Student: A tyrosine at the start of a target helix meets this binder through both its ring and its backbone. The target is a phage ABA sandwich domain-containing protein from Paenibacillus, and the design is a 64-residue minibinder.

Target sequence: MTQVKDMTDQQLNMQLEILLGAKEDRHRKGNVIKGAYSVSPKDYCTDPAASLEVQTAAIKANGFKYSANLAKQFDWEGEMDYVNDMFHYGCISRFCDATPRERAEAAYMTLSSQD

Starting design: MSVEELFEDFRRRLESVSADELPPLVDEFLRELAAASGSGDYVPPSEAIAILELVSKRQRARLS

The two are predicted to dock like this:
């Protein structure tokens, strides 16, 4: 199984669009269908506004899971107390400085696990 | 101050904070919250999610 961190920005943007309800355009490779239009996927991985949109959607789906997935991106020990399901305050502070790519990865991990 | 009063103060301060001042504001709030709640260095999930939502709302408003 491919880890999300191995996905290119383009792959992750496409997968997020699909998870949010868009369909791949069979005729224009790399595009998605939104209503009547074939459009490029939003750049969730680099555009701050797009990344915050998908963060909002992921929080709405599962705020705890999103927060935990985002915390894991920061590559430090003690980001969470997994026994008590609590977040280190430094980790929460870091959420404010999360990059668009970090938000997109956490959103993917959250939304893809909503089976 | 109570946890409830701290969150009310935080919401108010978020309305006027600049982008450069947002991270230090969050750090200050978290230290006050940890002290008031007695949870040591950790914050329970409901409060962590509430902070994330409040901060995200402010960041989105600034970009719109």
């Amino acid at each position: 199984m491919t880890q999300v961190k191995d996905m290119t920005d383009q792959q992750l943007n496409m997968q997020l669009e699909i998870l949010l309800g868009a369909k791949e355009d069979r005729h224009r490779k790399g595009n998605v269908i939104k209503g009547a239009y074939s459009v490029s996927p939003k750049d969730y991985c680099t555009d701050p506004a797009a990344s915050l949109e998908v963060q909002t959607a992921a929080i709405k789906a599962n705020g705890f899971k999103y927060s935990a997935n985002l915390a894991k991106q920061f590559d430090w020990e003690g980001e969470m107390d997994y026994v008590n399901d609590m977040f280190h305050y430094g980790c929460i502070s870091r959420f404010c400085d999360a990059t668009p790519r970090e938000r997109a990865e956490a959103a993917y991990m959250t939304l893809s696990s909503q089976d | 101050m109570s946890v409830e009063e701290l969150f009310e103060d935080f919401r108010r301060r978020l309305e006027s904070v600049s982008a450069d001042e947002l991270p230090p504001l969050v750090d200050e709030f978290l230290r006050e919250l940890a002290a008031a709640s007695g949870s040591g260095d950790y914050v329970p999930p409901s409060e962590a999610i509430a902070i994330l939502e409040l901060v995200s709302k402010r960041q989105r408003a600034r970009l719109s």

How do they fit together?

Tutor: That tyrosine is the target's Tyr89. A short binder strand and the loop before it form backbone hydrogen bonds with target Phe87 and Tyr89, while the binder's second and third helices cover a largely hydrophobic surface that includes target Ile92 and Cys96. All structures and binding effects here are computed predictions, with no experimental measurement behind them.

Student: The starting design is our first baseline. How would Ile51Trp change the binder's engagement with the target?

Tutor: It is predicted to weaken engagement greatly, so the baseline stands. Binder Ile51, in the third helix, rests against target Ile92. Tryptophan also reaches target Phe95 and Cys96, but binder Asp27 loses its hydrogen bond to target Ser93. The large ring probably disturbs the fit around it.

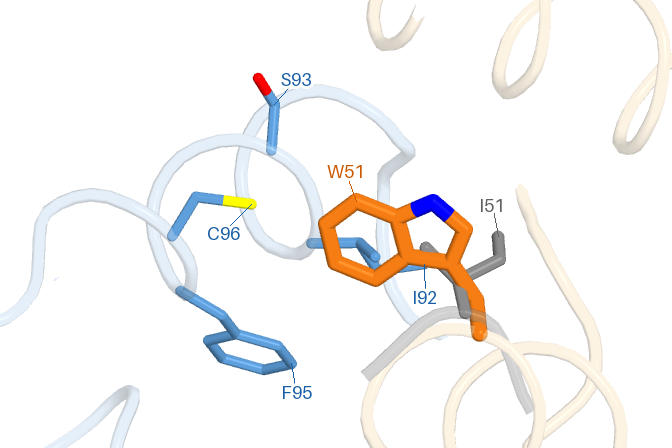
Ile51Trp is shown with the old side chain in gray, the new one in orange, and target Ile92, Ser93, Phe95 and Cys96 in blue. Throughout, dashed lines are the polar contacts of just the one model drawn; the discussion ignores those that don't recur across predictions.

Student: True or false: with Asp27Glu, the binder no longer binds as well as the baseline.

Tutor: True, it is predicted to bind less well, and Asp27 stays. From the binder's second helix, aspartate hydrogen-bonds to target Ser93, which glutamate only grazes. The charge is the same, so the extra length may misplace the carboxylate.

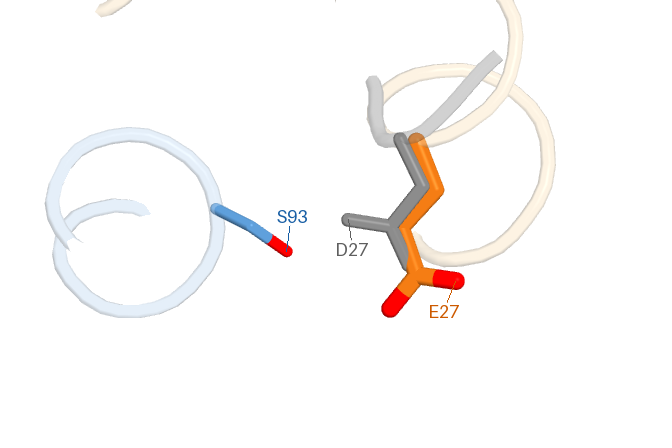
Asp27Glu is shown beside target Ser93.

Student: Can Leu30Ala be regarded as beneficial for engagement?

Tutor: Yes, it is beneficial in the predictions and joins the baseline. Leucine, in the second helix, contacts target Tyr89, Ile92 and Ser93. Alanine keeps Tyr89 and Ile92, while binder Val26 gains target Ile92 and Ser93, and binder Pro23 reaches target Cys96. Removing bulk may let the helix settle closer.

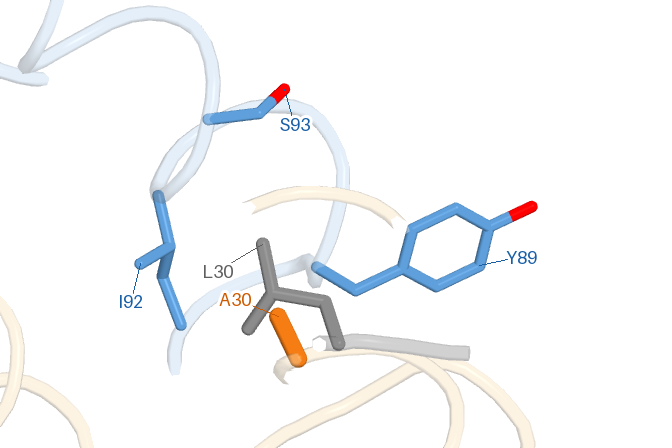
Leu30Ala is shown with target Tyr89, Ile92 and Ser93.

Student: Is Asp41Gly tolerated without loss of affinity?

Tutor: Yes, predicted affinity is about unchanged, though the edit is not kept. This loop aspartate touches target His88 and Tyr89. Glycine gives up that packing but retains the backbone hydrogen bond to Tyr89, which suggests the backbone matters more here than the side chain.

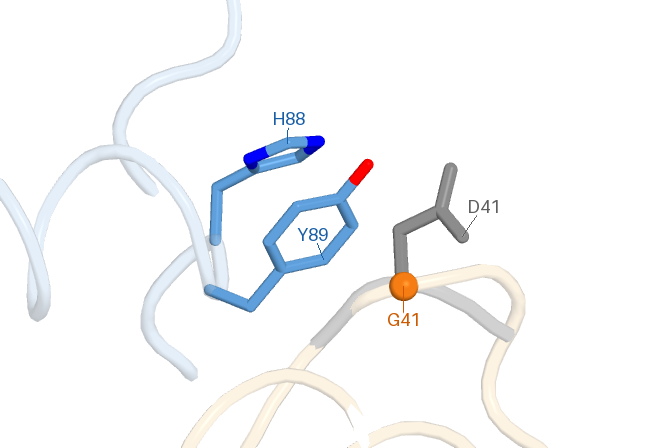
Asp41Gly appears next to target His88 and Tyr89.

Student: If the binder carried Val26Ile, would its binding get stronger?

Tutor: No, modelled binding stays about the same, and so does the baseline. Either side chain reaches from the second helix to target Ile92, Ser93 and Cys96. The added carbon finds no new partner, and contacts elsewhere show both gains and losses.

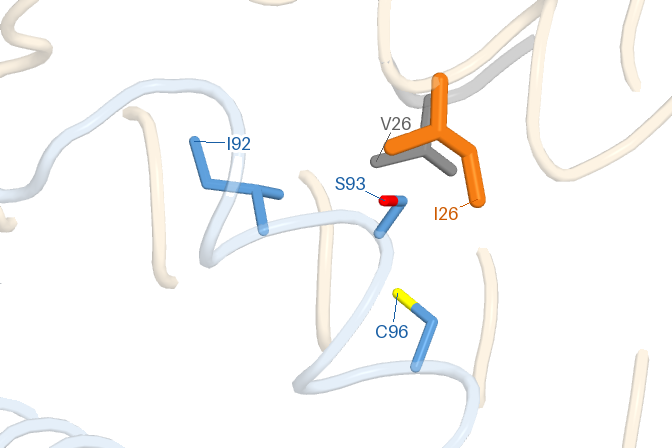
Val26Ile is shown with target Ile92, Ser93 and Cys96.

Student: How would Ser18Pro change engagement?

Tutor: It leaves predicted engagement essentially unchanged, and serine stays. Neither residue makes lasting contact with the target from this binder loop. Proline restricts the backbone, but any stiffening brings no evident benefit.

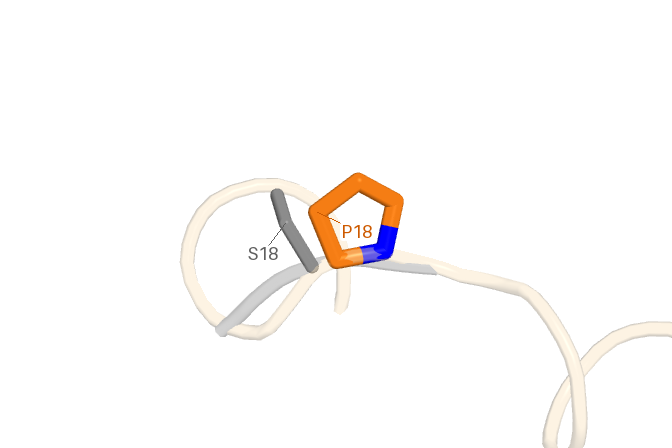
Ser18Pro is shown with no target residue near enough to draw.

Student: True or false: with Val55Phe, the binder falls short of the baseline.

Tutor: True, it is predicted to bind far less well, so the edit is dropped. Valine, in the third helix, lies against target Cys96, and phenylalanine gains no further partner. Meanwhile binder Pro23 loses target Cys96, and binder Val26 loses target Ile92. The ring plausibly wedges the neighboring helix away.

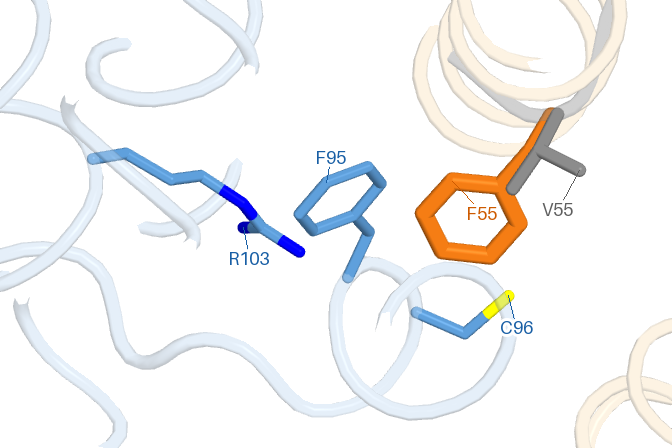
Val55Phe appears with target Phe95, Cys96 and Arg103.

Student: Can Tyr42Val be regarded as beneficial?

Tutor: No, it is computed to be detrimental, and tyrosine remains. On the binder's strand, Tyr42 spreads across target Met80, Asp81, Met86, Phe87 and His88, and hydrogen-bonds to the backbone of target Gly78. Valine keeps only Met86 and Phe87. It generally suits strands, but seems too short to cover this patch.

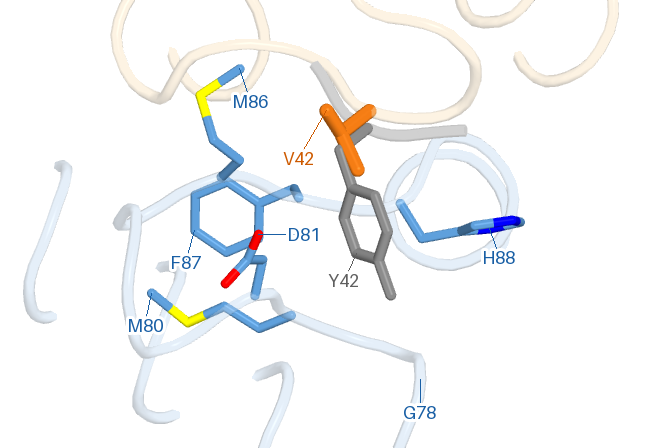
Tyr42Val is shown among target Gly78, Met80, Asp81, Met86, Phe87 and His88.

Student: Is Pro23Met tolerated without loss of affinity?

Tutor: Yes, and predicted affinity even improves, so it enters the baseline alongside Leu30Ala. Proline, in the second helix, touches only target Cys96, whereas methionine extends over target Ser93, Cys96 and Asp97. Binder Val26 and Asp27 give up some contact, but the long, flexible side chain appears to follow this surface better.

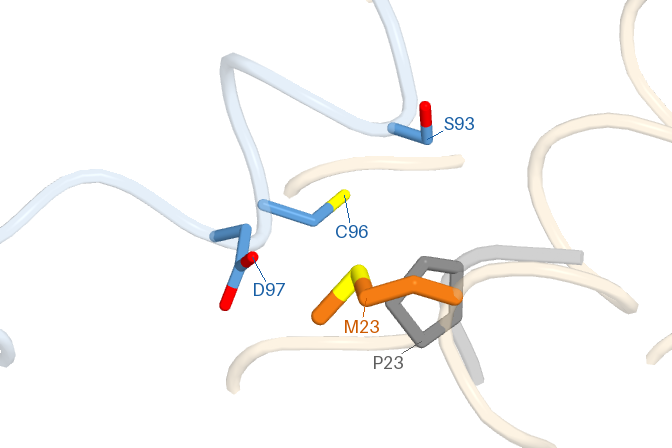
Pro23Met is shown with target Ser93, Cys96 and Asp97.

Student: If the binder carried Pro44Ala, would it bind more strongly?

Tutor: No, binding is expected to stay about the same, and proline is retained. Both residues touch target Met86 from the strand, so the ring seems dispensable. Binder Tyr42 loses target Met80 and its bond to target Gly78 at no clear cost.

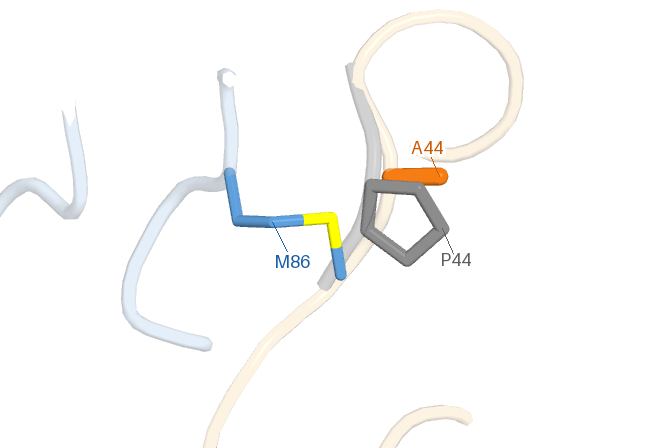
Pro44Ala appears beside target Met86.

Student: How would Asp27His change engagement in this round?

Tutor: Modelled engagement is about unchanged, and the baseline holds. By now binder Asp27 only brushes target Tyr89, Gly90 and Ser93. Histidine leans on Tyr89, while binder Met23 loses target Ser93. Unlike in the glutamate round, aspartate has no hydrogen bond to forfeit, which may explain the tolerance.

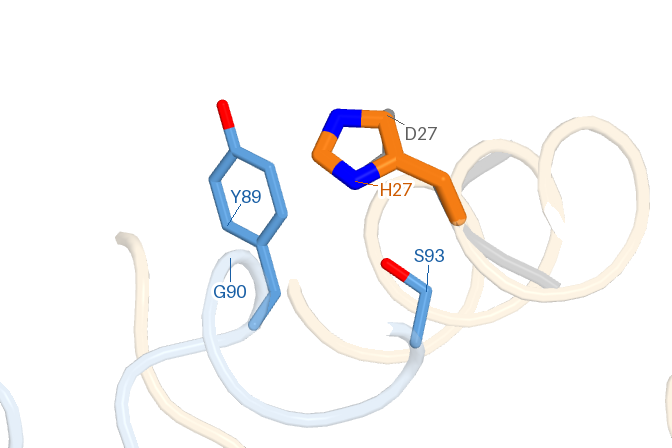
Asp27His is shown with target Tyr89, Gly90 and Ser93.

Student: True or false: with Ala35Glu, the binder no longer binds as well as the baseline.

Tutor: False; it is predicted to bind about as well, though the edit is not adopted. Neither residue steadily touches the target from this second-helix position, so the new charge probably faces solvent.

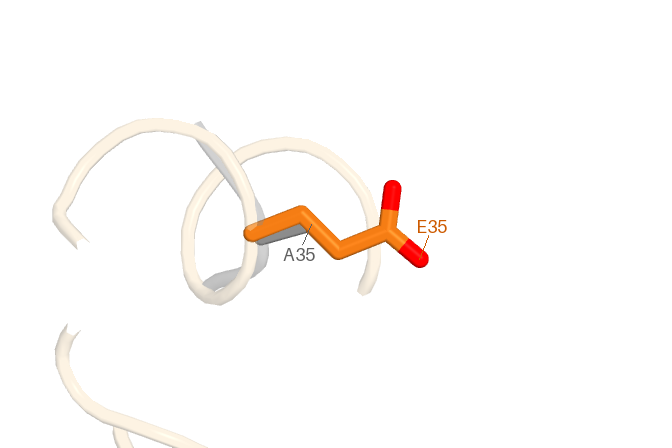
Ala35Glu is shown with no target residue close enough to include.

Student: Can Ala34Phe be counted as beneficial?

Tutor: No, it is predicted to be detrimental, and alanine stays. Both residues meet target Tyr89 from the second helix, and binder Asp27 even regains its hydrogen bond to target Ser93. The contacts do not explain this decline.

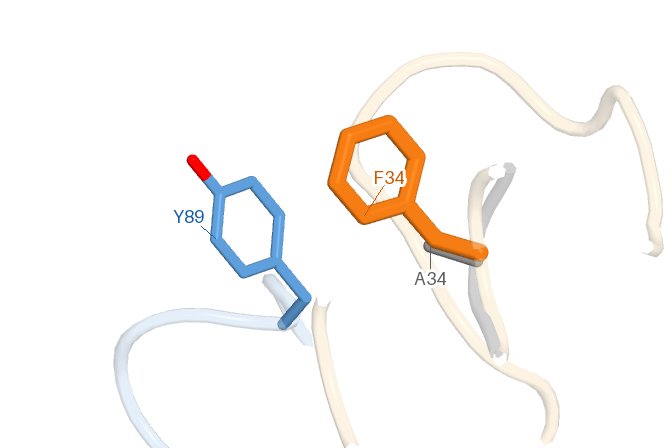
Ala34Phe appears beside target Tyr89.

Student: Is Val43Tyr tolerated without loss of affinity?

Tutor: No, predicted affinity falls sharply, so valine is kept. This strand residue bonds to the backbone of target Phe87 and nestles against target Tyr89 and Ile92. Tyrosine preserves the bond and the Tyr89 contact but loses Ile92, as does binder Ala30. The ring is probably too large for the space.

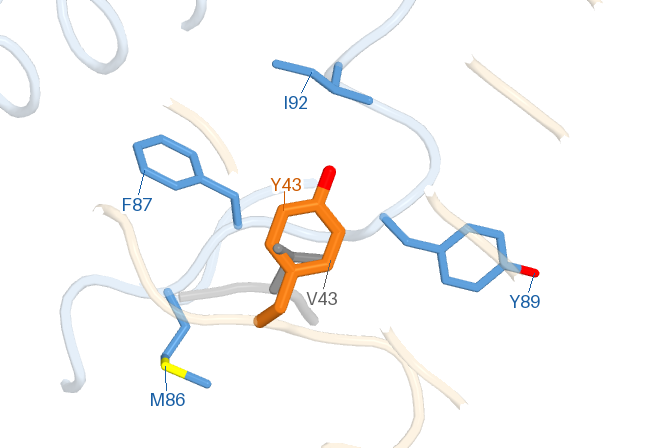
Val43Tyr is shown with target Met86, Phe87, Tyr89 and Ile92.

Student: If the binder carried Pro45Ala, would its binding get stronger?

Tutor: Yes, it is predicted to get stronger, and this becomes the baseline. At the start of the third helix, alanine keeps proline's contacts with target Phe64, Asp85 and Phe87, and adds a backbone hydrogen bond to Asp85. Proline has no amide hydrogen to donate, so that bond is a likely reason. Binder Tyr42 also shifts its hydrogen bond from target Gly78 to Glu79.

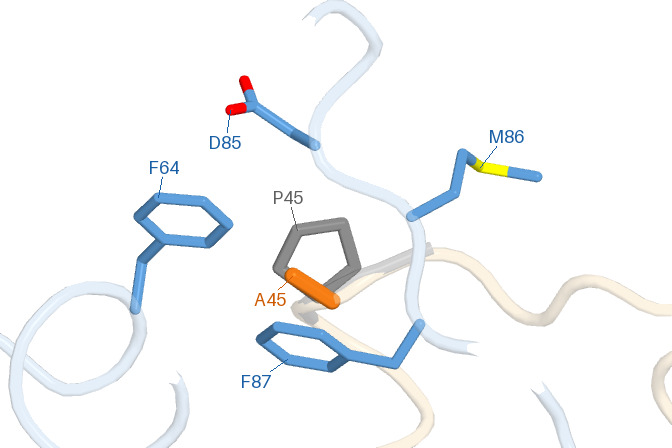
Pro45Ala is shown with target Phe64, Asp85, Met86 and Phe87.

Student: How would Ala30Gly change engagement?

Tutor: It leaves computed engagement about the same, and alanine remains. Alanine sits against target Tyr89 and Ile92, which glycine hardly reaches. This suggests the earlier gain at this helix position owes more to removing leucine's bulk than to alanine's own contacts.

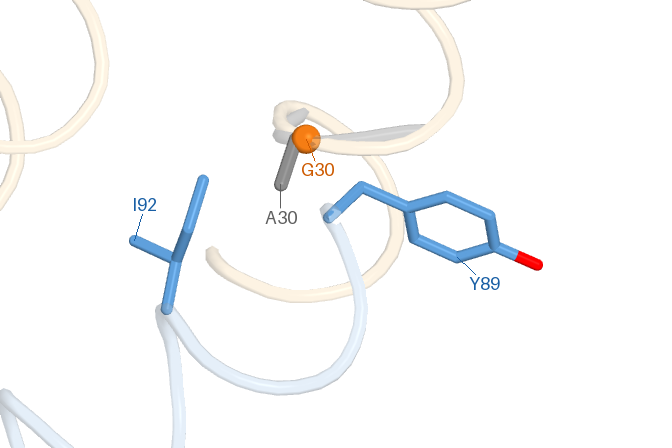
Ala30Gly appears with target Tyr89 and Ile92.

Student: Which design is best overall?

Tutor: The one carrying Pro23Met, Leu30Ala and Pro45Ala. It is predicted to bind far better than the start, and its interface is modelled with confidence.

Final design: MSVEELFEDFRRRLESVSADELMPLVDEFARELAAASGSGDYVPASEAIAILELVSKRQRARLS

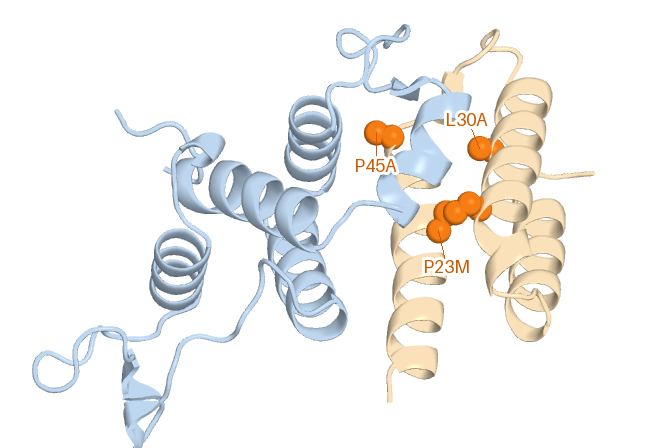
The final complex shows the target in pale blue and the binder in pale orange, with the side chains changed by Pro23Met, Leu30Ala and Pro45Ala as orange spheres.

Student: So what does this target want from a binder?

Tutor: The predictions favor backbone pairing from binder positions 41, 43 and 45 to target Tyr89, Phe87 and Asp85, with a residue at 45, such as alanine, that can donate a hydrogen bond. They favor a broad aromatic side chain at binder position 42, a long, flexible one at 23 and a small one at 30.

Around target Ile92 and Cys96, they favor compact hydrophobic residues, as in binder Val43, Ile51 and Val55. Binder Leu52 adds broad packing, and binder Gln59 and Arg60 add hydrogen bonds, though no edit tests these. Binder positions 18 and 35, away from the target, seem indifferent to the edits tried.

The predictions disfavor trimming binder Tyr42 to valine, or lengthening binder Asp27 while it bonds to target Ser93. Above all, they disfavor large aromatic rings at binder positions 43, 51 and 55, and less severely at 34, where smaller side chains already reach the target.